# Nanobody mutations at a peroxiredoxin interface

The target was a thioredoxin-dependent peroxiredoxin: MKLIRHTTAAAILATLCLAAEVPQAGQPAPDFSLPSQEGPNVSLKQFHGKWVVLYFYPKDMTQGCTIEAHNFQQDLPKYTSANAVIVGVSVDSTDSHKEFCTKESLTFKLLADTDKKVVDSYGSLGSRGVASRNTFLIDPAGKIAKVWTGVNPGKHSEEVLAALGAMK

The starting nanobody, numbered sequentially along its chain, was: EVQLVESGGGLVQPGRSLTLSCAASGFSVSNAFLGWYRQAPGKQRELVAAIDGSSIYYADSVKGRFTISRDNAKNSIYLQMNSLRPEDTALYYCARDVDDPDGFEQVWGQGTQVTVSS

Co-folded model of the target and the binder:
């Protein structure tokens, strides 16, 4: 069940609608704790003091998701130099993530949101029950610095690096 | 209606070359997210090569031997397969990713068989 939130100001208090909207820059990033392809849960707070590139994607081993992950991996030394980590999230299982990471030689974390709660809390759950291609740049204090929705997987790592460089 | 039709498969000896074609209808290949997959007997379908507007991907197993290309005038993509090996034997599929904010889906062709044997 999706939560629907009414974004209208308090002047319309007669109807309670719960909706998950895409969090905006300036807001605290919604918390998460999810298993990765490596087993133990990964939480947002363990990255305190680092920039977090939290990207959502629809499905392991598909061409768009493969290109996006490859480009992030190729650029990983640049992210490390900028004190940033890459964290991917989809609704696929940890076993699927492990296969994807092995096939594509990925070394950053892929988180399994099989219950879809984290994807939904980031306003990123698509109508077909998989994650939309959205990315959240989270600052070292856990606040969202920038949001991209509907990203082009072929160019996305480059644009995130540019944004990260502009913020430092 | 969106359709993808593969052609160019066949039986070839190891070390030889083939070119596969994927003719698209119902959309323009110039801005589409297209890929070649293959499925060998008893194996899962695997991504072989992909092209979006500016990016090209190759699986490690084919890198240096296969080349994906696009011809906008013919609304087609191609897979040039050189130095073919018996392990390249598979049913080859063309696929398009459709990825919008409300959903994700793939559109597949029917496949074309490539058999590499002496």
């Amino acid at each position: 069940m999706k939560l629907i939130r009414h974004t209208t100001a308090a002047a319309i208090l007669a109807t309670l609608c719960l909706a998950a909207e895409v969090p905006q820059a300036g807001q605290p990033a919604p918390d998460f704790s999810l298993p990765s392809q490596e087993g133990p849960n990964v939480s947002l707070k363990q990255f305190h003091g680092k920039w977090v590139v939290l990207y959502f994607y629809p499905k392991d081993m598909t061409q768009g998701c493969t290109i996006e992950a490859h480009n992030f991996q190729q650029d990983l030394p640049k992210y490390t130099s900028a004190n940033a980590v890459i964290v991917g999230v989809s609704v696929d299982s940890t076993d699927s993530h492990k296969e994807f990471c092995t096939k594509e030689s990925l070394t950053f974390k892929l988180l399994a949101d099989t219950d879809k709660k984290v994807v939904d809390s980031y306003g990123s759950l698509g109508s077909r029950g998989v994650a939309s291609r959205n990315t959240f740049l989270i600052d070292p204090a856990g606040k969202i610095a920038k949001v991209w929705t509907g990203v082009n997987p072929g160019k996305h790592s480059e644009e995130v690096l540019a944004a990260l460089g502009a913020m430092k | 209606e969106v359709q993808l039709v593969e052609s160019g498969g066949g039986l070839v000896q190891p070390g030889r070359s083939l070119t596969l074609s994927c003719a698209a209808s119902g959309f323009s290949v110039s801005n589409a997210f297209l890929g070649w997959y293959r499925q060998a007997p008893g194996k899962q379908r695997e991504l072989v090569a992909a092209i979006d507007g500016s990016s090209i991907y190759y699986a490690d197993s084919v890198k240096g031997r296969f080349t994906i290309s696009r011809d906008n005038a013919k609304n087609s993509i191609y897979l040039q397969m050189n130095s073919l090996r018996p392990e390249d034997t598979a049913l080859y599929y063309c696929a398009r990713d459709v990825d919008d904010p409300d959903g994700f889906e793939q559109v597949w062709g029917q496949g074309t068989q490539v058999t590499v044997s002496s």

Every structure and binding outcome here was computed from a model of the interface, not measured.

## The CDR3 loop

The first mutant carried E105→Y in the nanobody's CDR3, where the glutamate formed a salt bridge with target R128. The mutation left predicted affinity about as it was, and was not kept. The tyrosine lay against R128, and binder D102 gained a backbone hydrogen bond to that arginine, so the new contacts may have offset the lost charge pair.

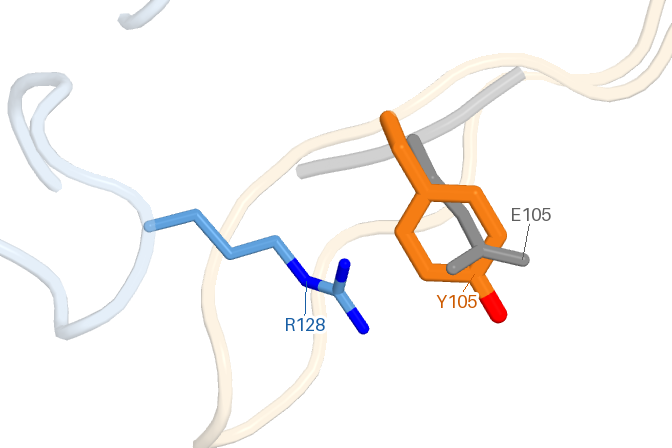
E105→Y beside target R128, with the old side chain in gray, the new one in orange and target residues in blue. Dashes in these pictures mark polar contacts in a single prediction; a bond that most other predictions lack is treated as absent in the text.

P101→Y replaced a CDR3 proline that had no lasting contact with the target. This mutant was one to drop, as it was predicted to bind worse. It could not be placed reliably on the target, so no contacts explained the loss, though the rigid proline may have helped shape the loop.

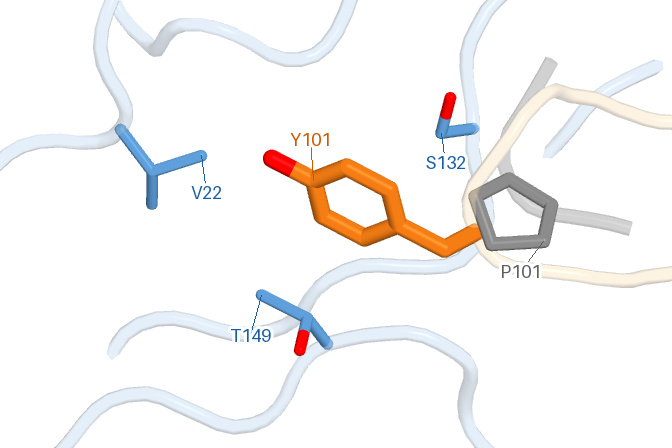
P101→Y with target V22, S132 and T149.

## CDR2 and the target's helical face

A50→Y put a large ring in CDR2, where alanine only grazed target Q63 and I67. Predicted binding went down, and the alanine stayed. The model gave no dependable arrangement of the complex; a position already so near the target may have lacked room for tyrosine.

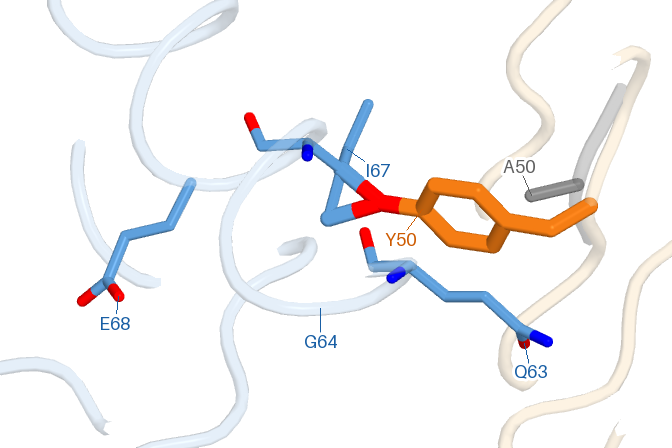
A50→Y with target Q63, G64, I67 and E68.

S55→E and Y57→L came together. Binder S55 had hydrogen-bonded to the backbone of target G154, while Y57 rested against target T66, I67, H70 and E104 and hydrogen-bonded to E104. The pair weakened predicted affinity and was set aside. The mutant's placement was uncertain, and the loss could have come from the added charge, the missing ring or both.

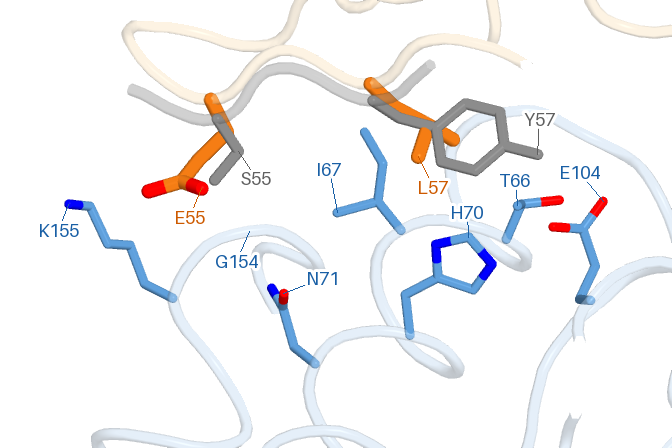
S55→E and Y57→L with target residues including T66, H70, E104 and G154.

## Around target Q63 and G64

D97→E lengthened a CDR3 aspartate that touched target Q63 and hydrogen-bonded to the backbone of G64. This one was a keeper: predicted to bind far better, it became the best design so far. E97 hydrogen-bonded to the backbones of both Q63 and G64 and formed a salt bridge with target R133. The extra methylene probably let the same charge reach more partners. Elsewhere, binder Q44 gained a hydrogen bond to target E99, while binder F33 lost its contact with target P153, and binder S55 its bond to G154.

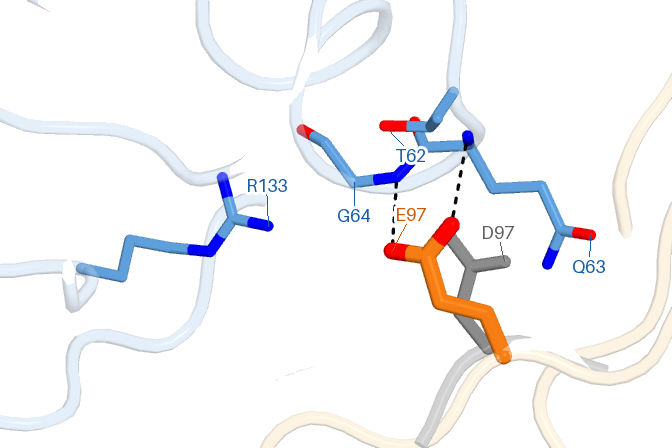
D97→E with target T62, Q63, G64 and R133.

F33→H and G35→T changed CDR1 residues that both made backbone hydrogen bonds to target Q63; F33 also leaned on Q63, G64 and I67. Modelled binding fell steeply, and neither mutation was retained. No trustworthy complex emerged. A more polar ring at 33 or added bulk at 35 could each have disturbed the fit around Q63.

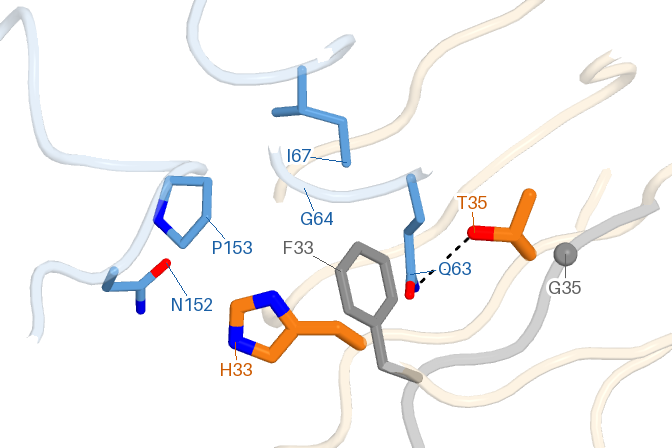
F33→H and G35→T with target Q63, G64, I67, N152 and P153.

## The target loops at S127 and N152

D102→I altered a CDR3 aspartate that made a backbone hydrogen bond to target S127. It left computed affinity essentially unchanged and was not adopted. Isoleucine made the same bond, as might be expected of a main-chain contact. The bond from binder Q44 to target E99 disappeared at no evident cost.

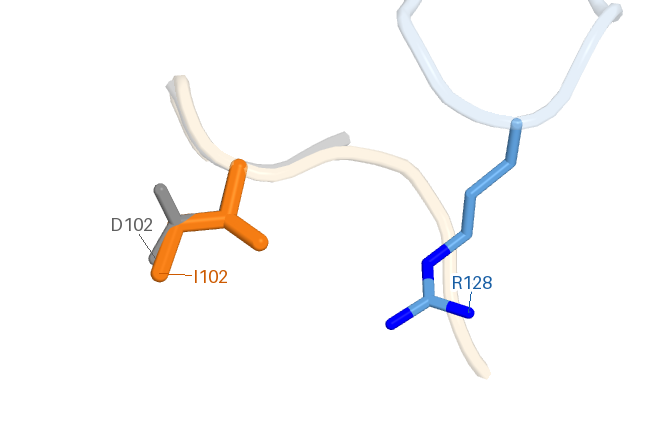
D102→I beside target R128.

The next mutant combined D52→H, at a CDR2 position without a consistent target partner, with E105→Y, at the salt bridge to target R128. It was predicted to bind better, so both mutations joined E97 in the best design so far. H52 brushed target N152, and Y105 lay against R128. Binder F33 regained target P153, binder Y57 settled against target E104, and binder A95 made a backbone hydrogen bond to target Q63, while the Q44 bond was lost. Since E105→Y alone had been neutral, histidine was the likelier contributor, but that earlier mutant lacked E97 and a joint effect remained possible.

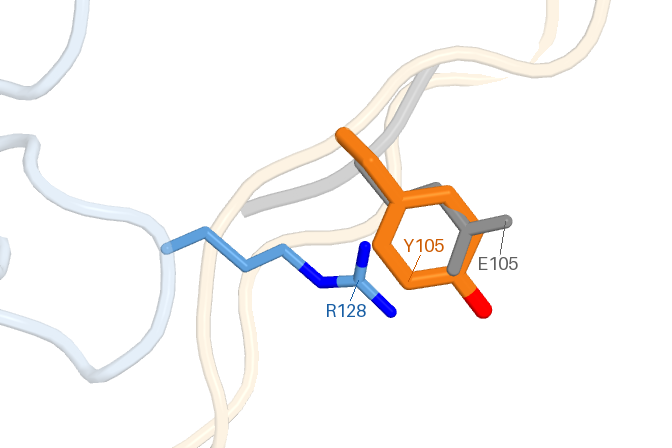
E105→Y, from the double mutant, beside target R128.

## The helical face and the loop from P58 to T62

Y57→E replaced the CDR2 tyrosine that sat against target T66 and E104 and hydrogen-bonded to the latter. Predicted binding dropped sharply, so the tyrosine stayed. E57 touched target I67 and H70 and hydrogen-bonded to H70, but no longer engaged T66 or E104, and binder F33 lost its backbone bond to Q63. Glutamate probably covered this surface poorly and may have been repelled by target E104.

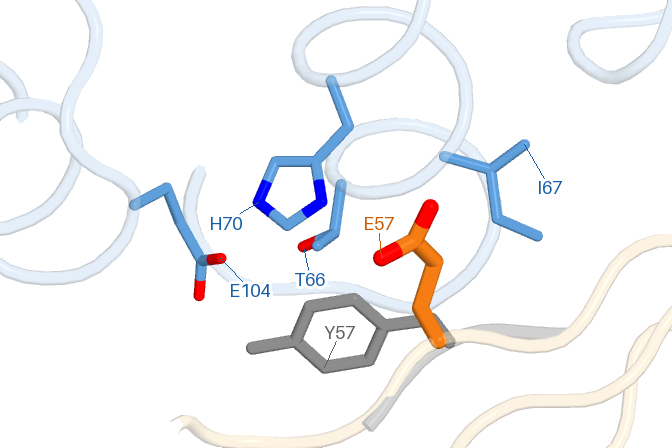
Y57→E with target T66, I67, H70 and E104.

G35→Y was paired with F104→W. Binder G35 had only skimmed target Q63, whereas binder F104 nestled among target P58, K59, T62 and V130. The mutant was dropped, with far worse predicted binding. Its position on the target was unresolved. Both mutations added bulk, so crowding was plausible at either site.

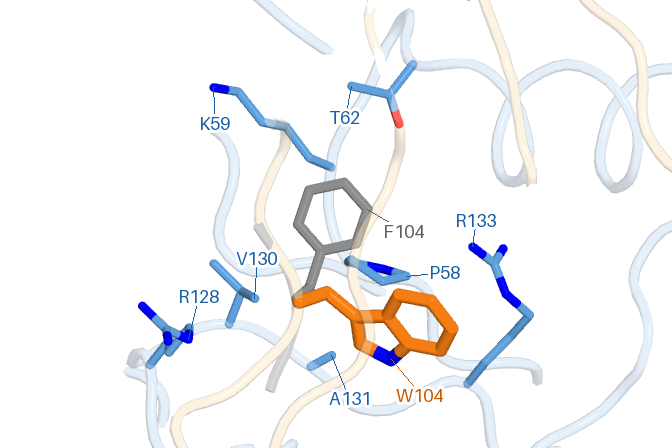
F104→W, laid onto the earlier design's pose, with target residues including P58, K59, T62 and V130.

Q106→Y changed a CDR3 glutamine in light contact with target T62 and Q63. It greatly weakened predicted affinity and was discarded. The tyrosine actually made fuller contact with both residues, so the contacts did not explain the result.

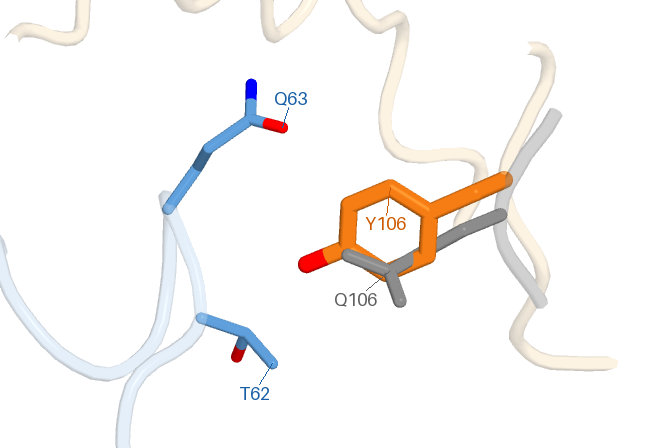
Q106→Y with target T62 and Q63.

## Target R133 and P153

D99→E lengthened the binder aspartate that formed a salt bridge with target R133. Computed binding stayed put, and D99 remained. The glutamate kept the bridge and lay against R133, but binder E97 lost its own bridge to that arginine. E97 gained contact with target T62, and binder D102 a bond between its backbone and that of target S127. The two acids may have competed for R133, cancelling any benefit.

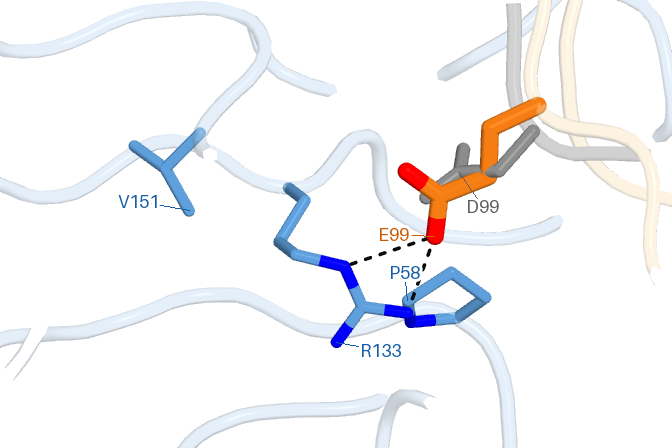
D99→E with target P58, R133 and V151.

F33→I exchanged the CDR1 ring for a smaller, branched side chain. F33 had touched target G64 and P153 and made a backbone hydrogen bond to Q63. This was a keeper, expected to bind better, and it became the best design so far. I33 preserved the bond and fitted against Q63 and P153. Binder A50 now pressed against target I67, and binder H52 against target N152 and P153, suggesting that a compact hydrophobic residue let CDR2 settle closer.

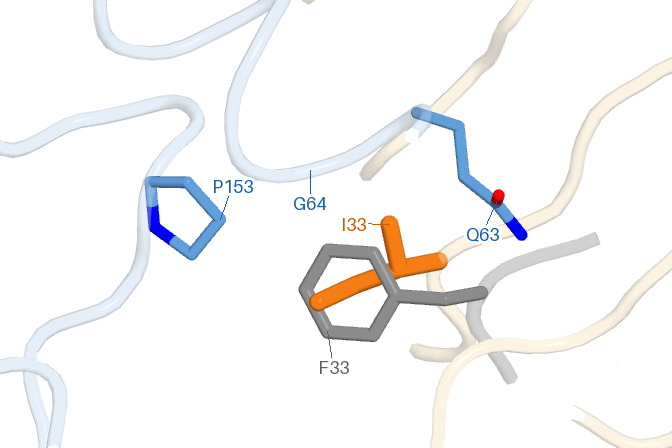
F33→I with target Q63, G64 and P153.

## CDR1, CDR2 and the CDR3 tip

S30→R, at a CDR1 position with no regular target contact, came with Y57→K. The tyrosine had lain against target T66, H70 and E104, hydrogen-bonding to E104. Together the mutations weakened predicted affinity severely and were rejected. R30 found no stable partner, while K57 touched T66 and H70 and formed a salt bridge with E104. That charge pair may have been a poor substitute for the ring, although a cost from R30 could not be excluded.

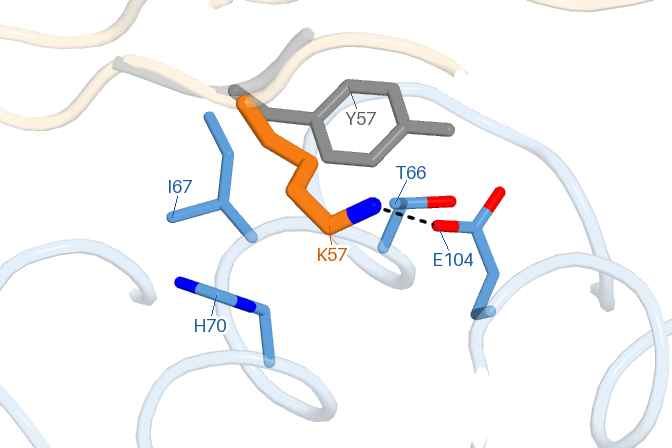
Y57→K with target T66, I67, H70 and E104.

G35→T was then made alone, at the glycine that just reached target Q63. Predicted binding went far down, and the glycine stayed. Threonine pressed on Q63, but binder I33 lost its backbone bond to that residue while gaining contact with target G64, and binder L47 and A50 lost touch with Q63. The added side chain probably displaced Q63 from its niche, which would also fit both earlier mutants that changed G35.

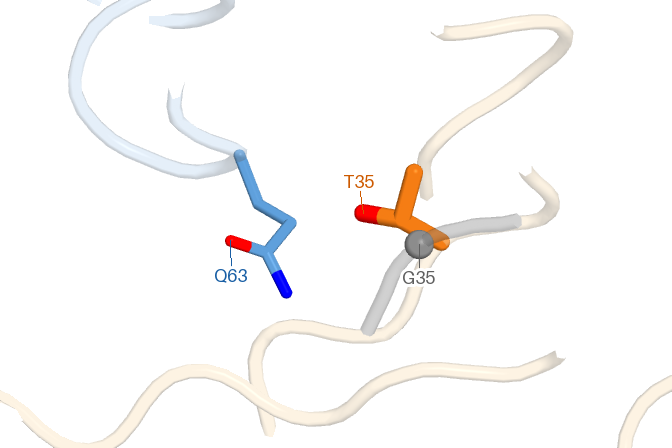
G35→T beside target Q63.

D102→R reversed the charge of a CDR3 residue that made backbone hydrogen bonds to target S127 and R128. The prediction was no real gain or loss, so the aspartate was retained. Arginine kept the same bonds. As with isoleucine, the backbone seemed to matter more here than the side chain.

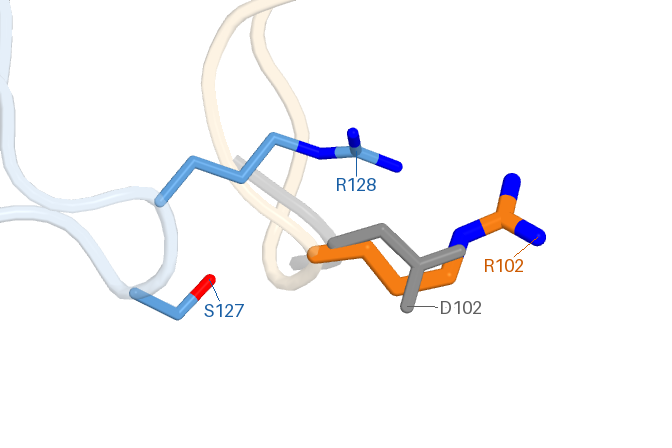
D102→R with target S127 and R128.

## The whole interface

The best design overall carried F33→I, D52→H, D97→E and E105→Y, and was predicted to bind far better than the start: EVQLVESGGGLVQPGRSLTLSCAASGFSVSNAILGWYRQAPGKQRELVAAIHGSSIYYADSVKGRFTISRDNAKNSIYLQMNSLRPEDTALYYCAREVDDPDGFYQVWGQGTQVTVSS

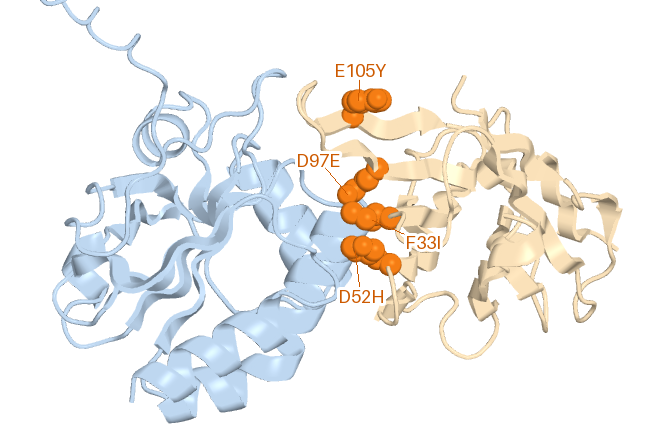
The final complex, with the target in pale blue, the binder in pale orange and side chains that differ from the start as orange spheres.

The predictions favored a binder fitted closely around target Q63, which was contacted by binder I33, Y37, L47, A50, A95, E97 and Q106. The clearest preference was for glutamate at 97, long enough to reach both the target's Q63–G64 backbone and R133. A compact hydrophobic side chain suited position 33. Histidine at 52, beside target N152 and P153, was favored in combination with tyrosine at 105, against target R128.

On the flanks, the favored design kept tyrosine at 57 against target T66, H70 and E104, and phenylalanine at 104 against target P58, K59, T62 and V130. Binder position 102 accepted acidic, hydrophobic or basic side chains, and 99 accepted either acid.

The predictions argued against replacing binder G35 or Y57, and against putting tyrosine at 50, 101 or 106. Near Q63 especially, they favored leaving the target room over adding bulk.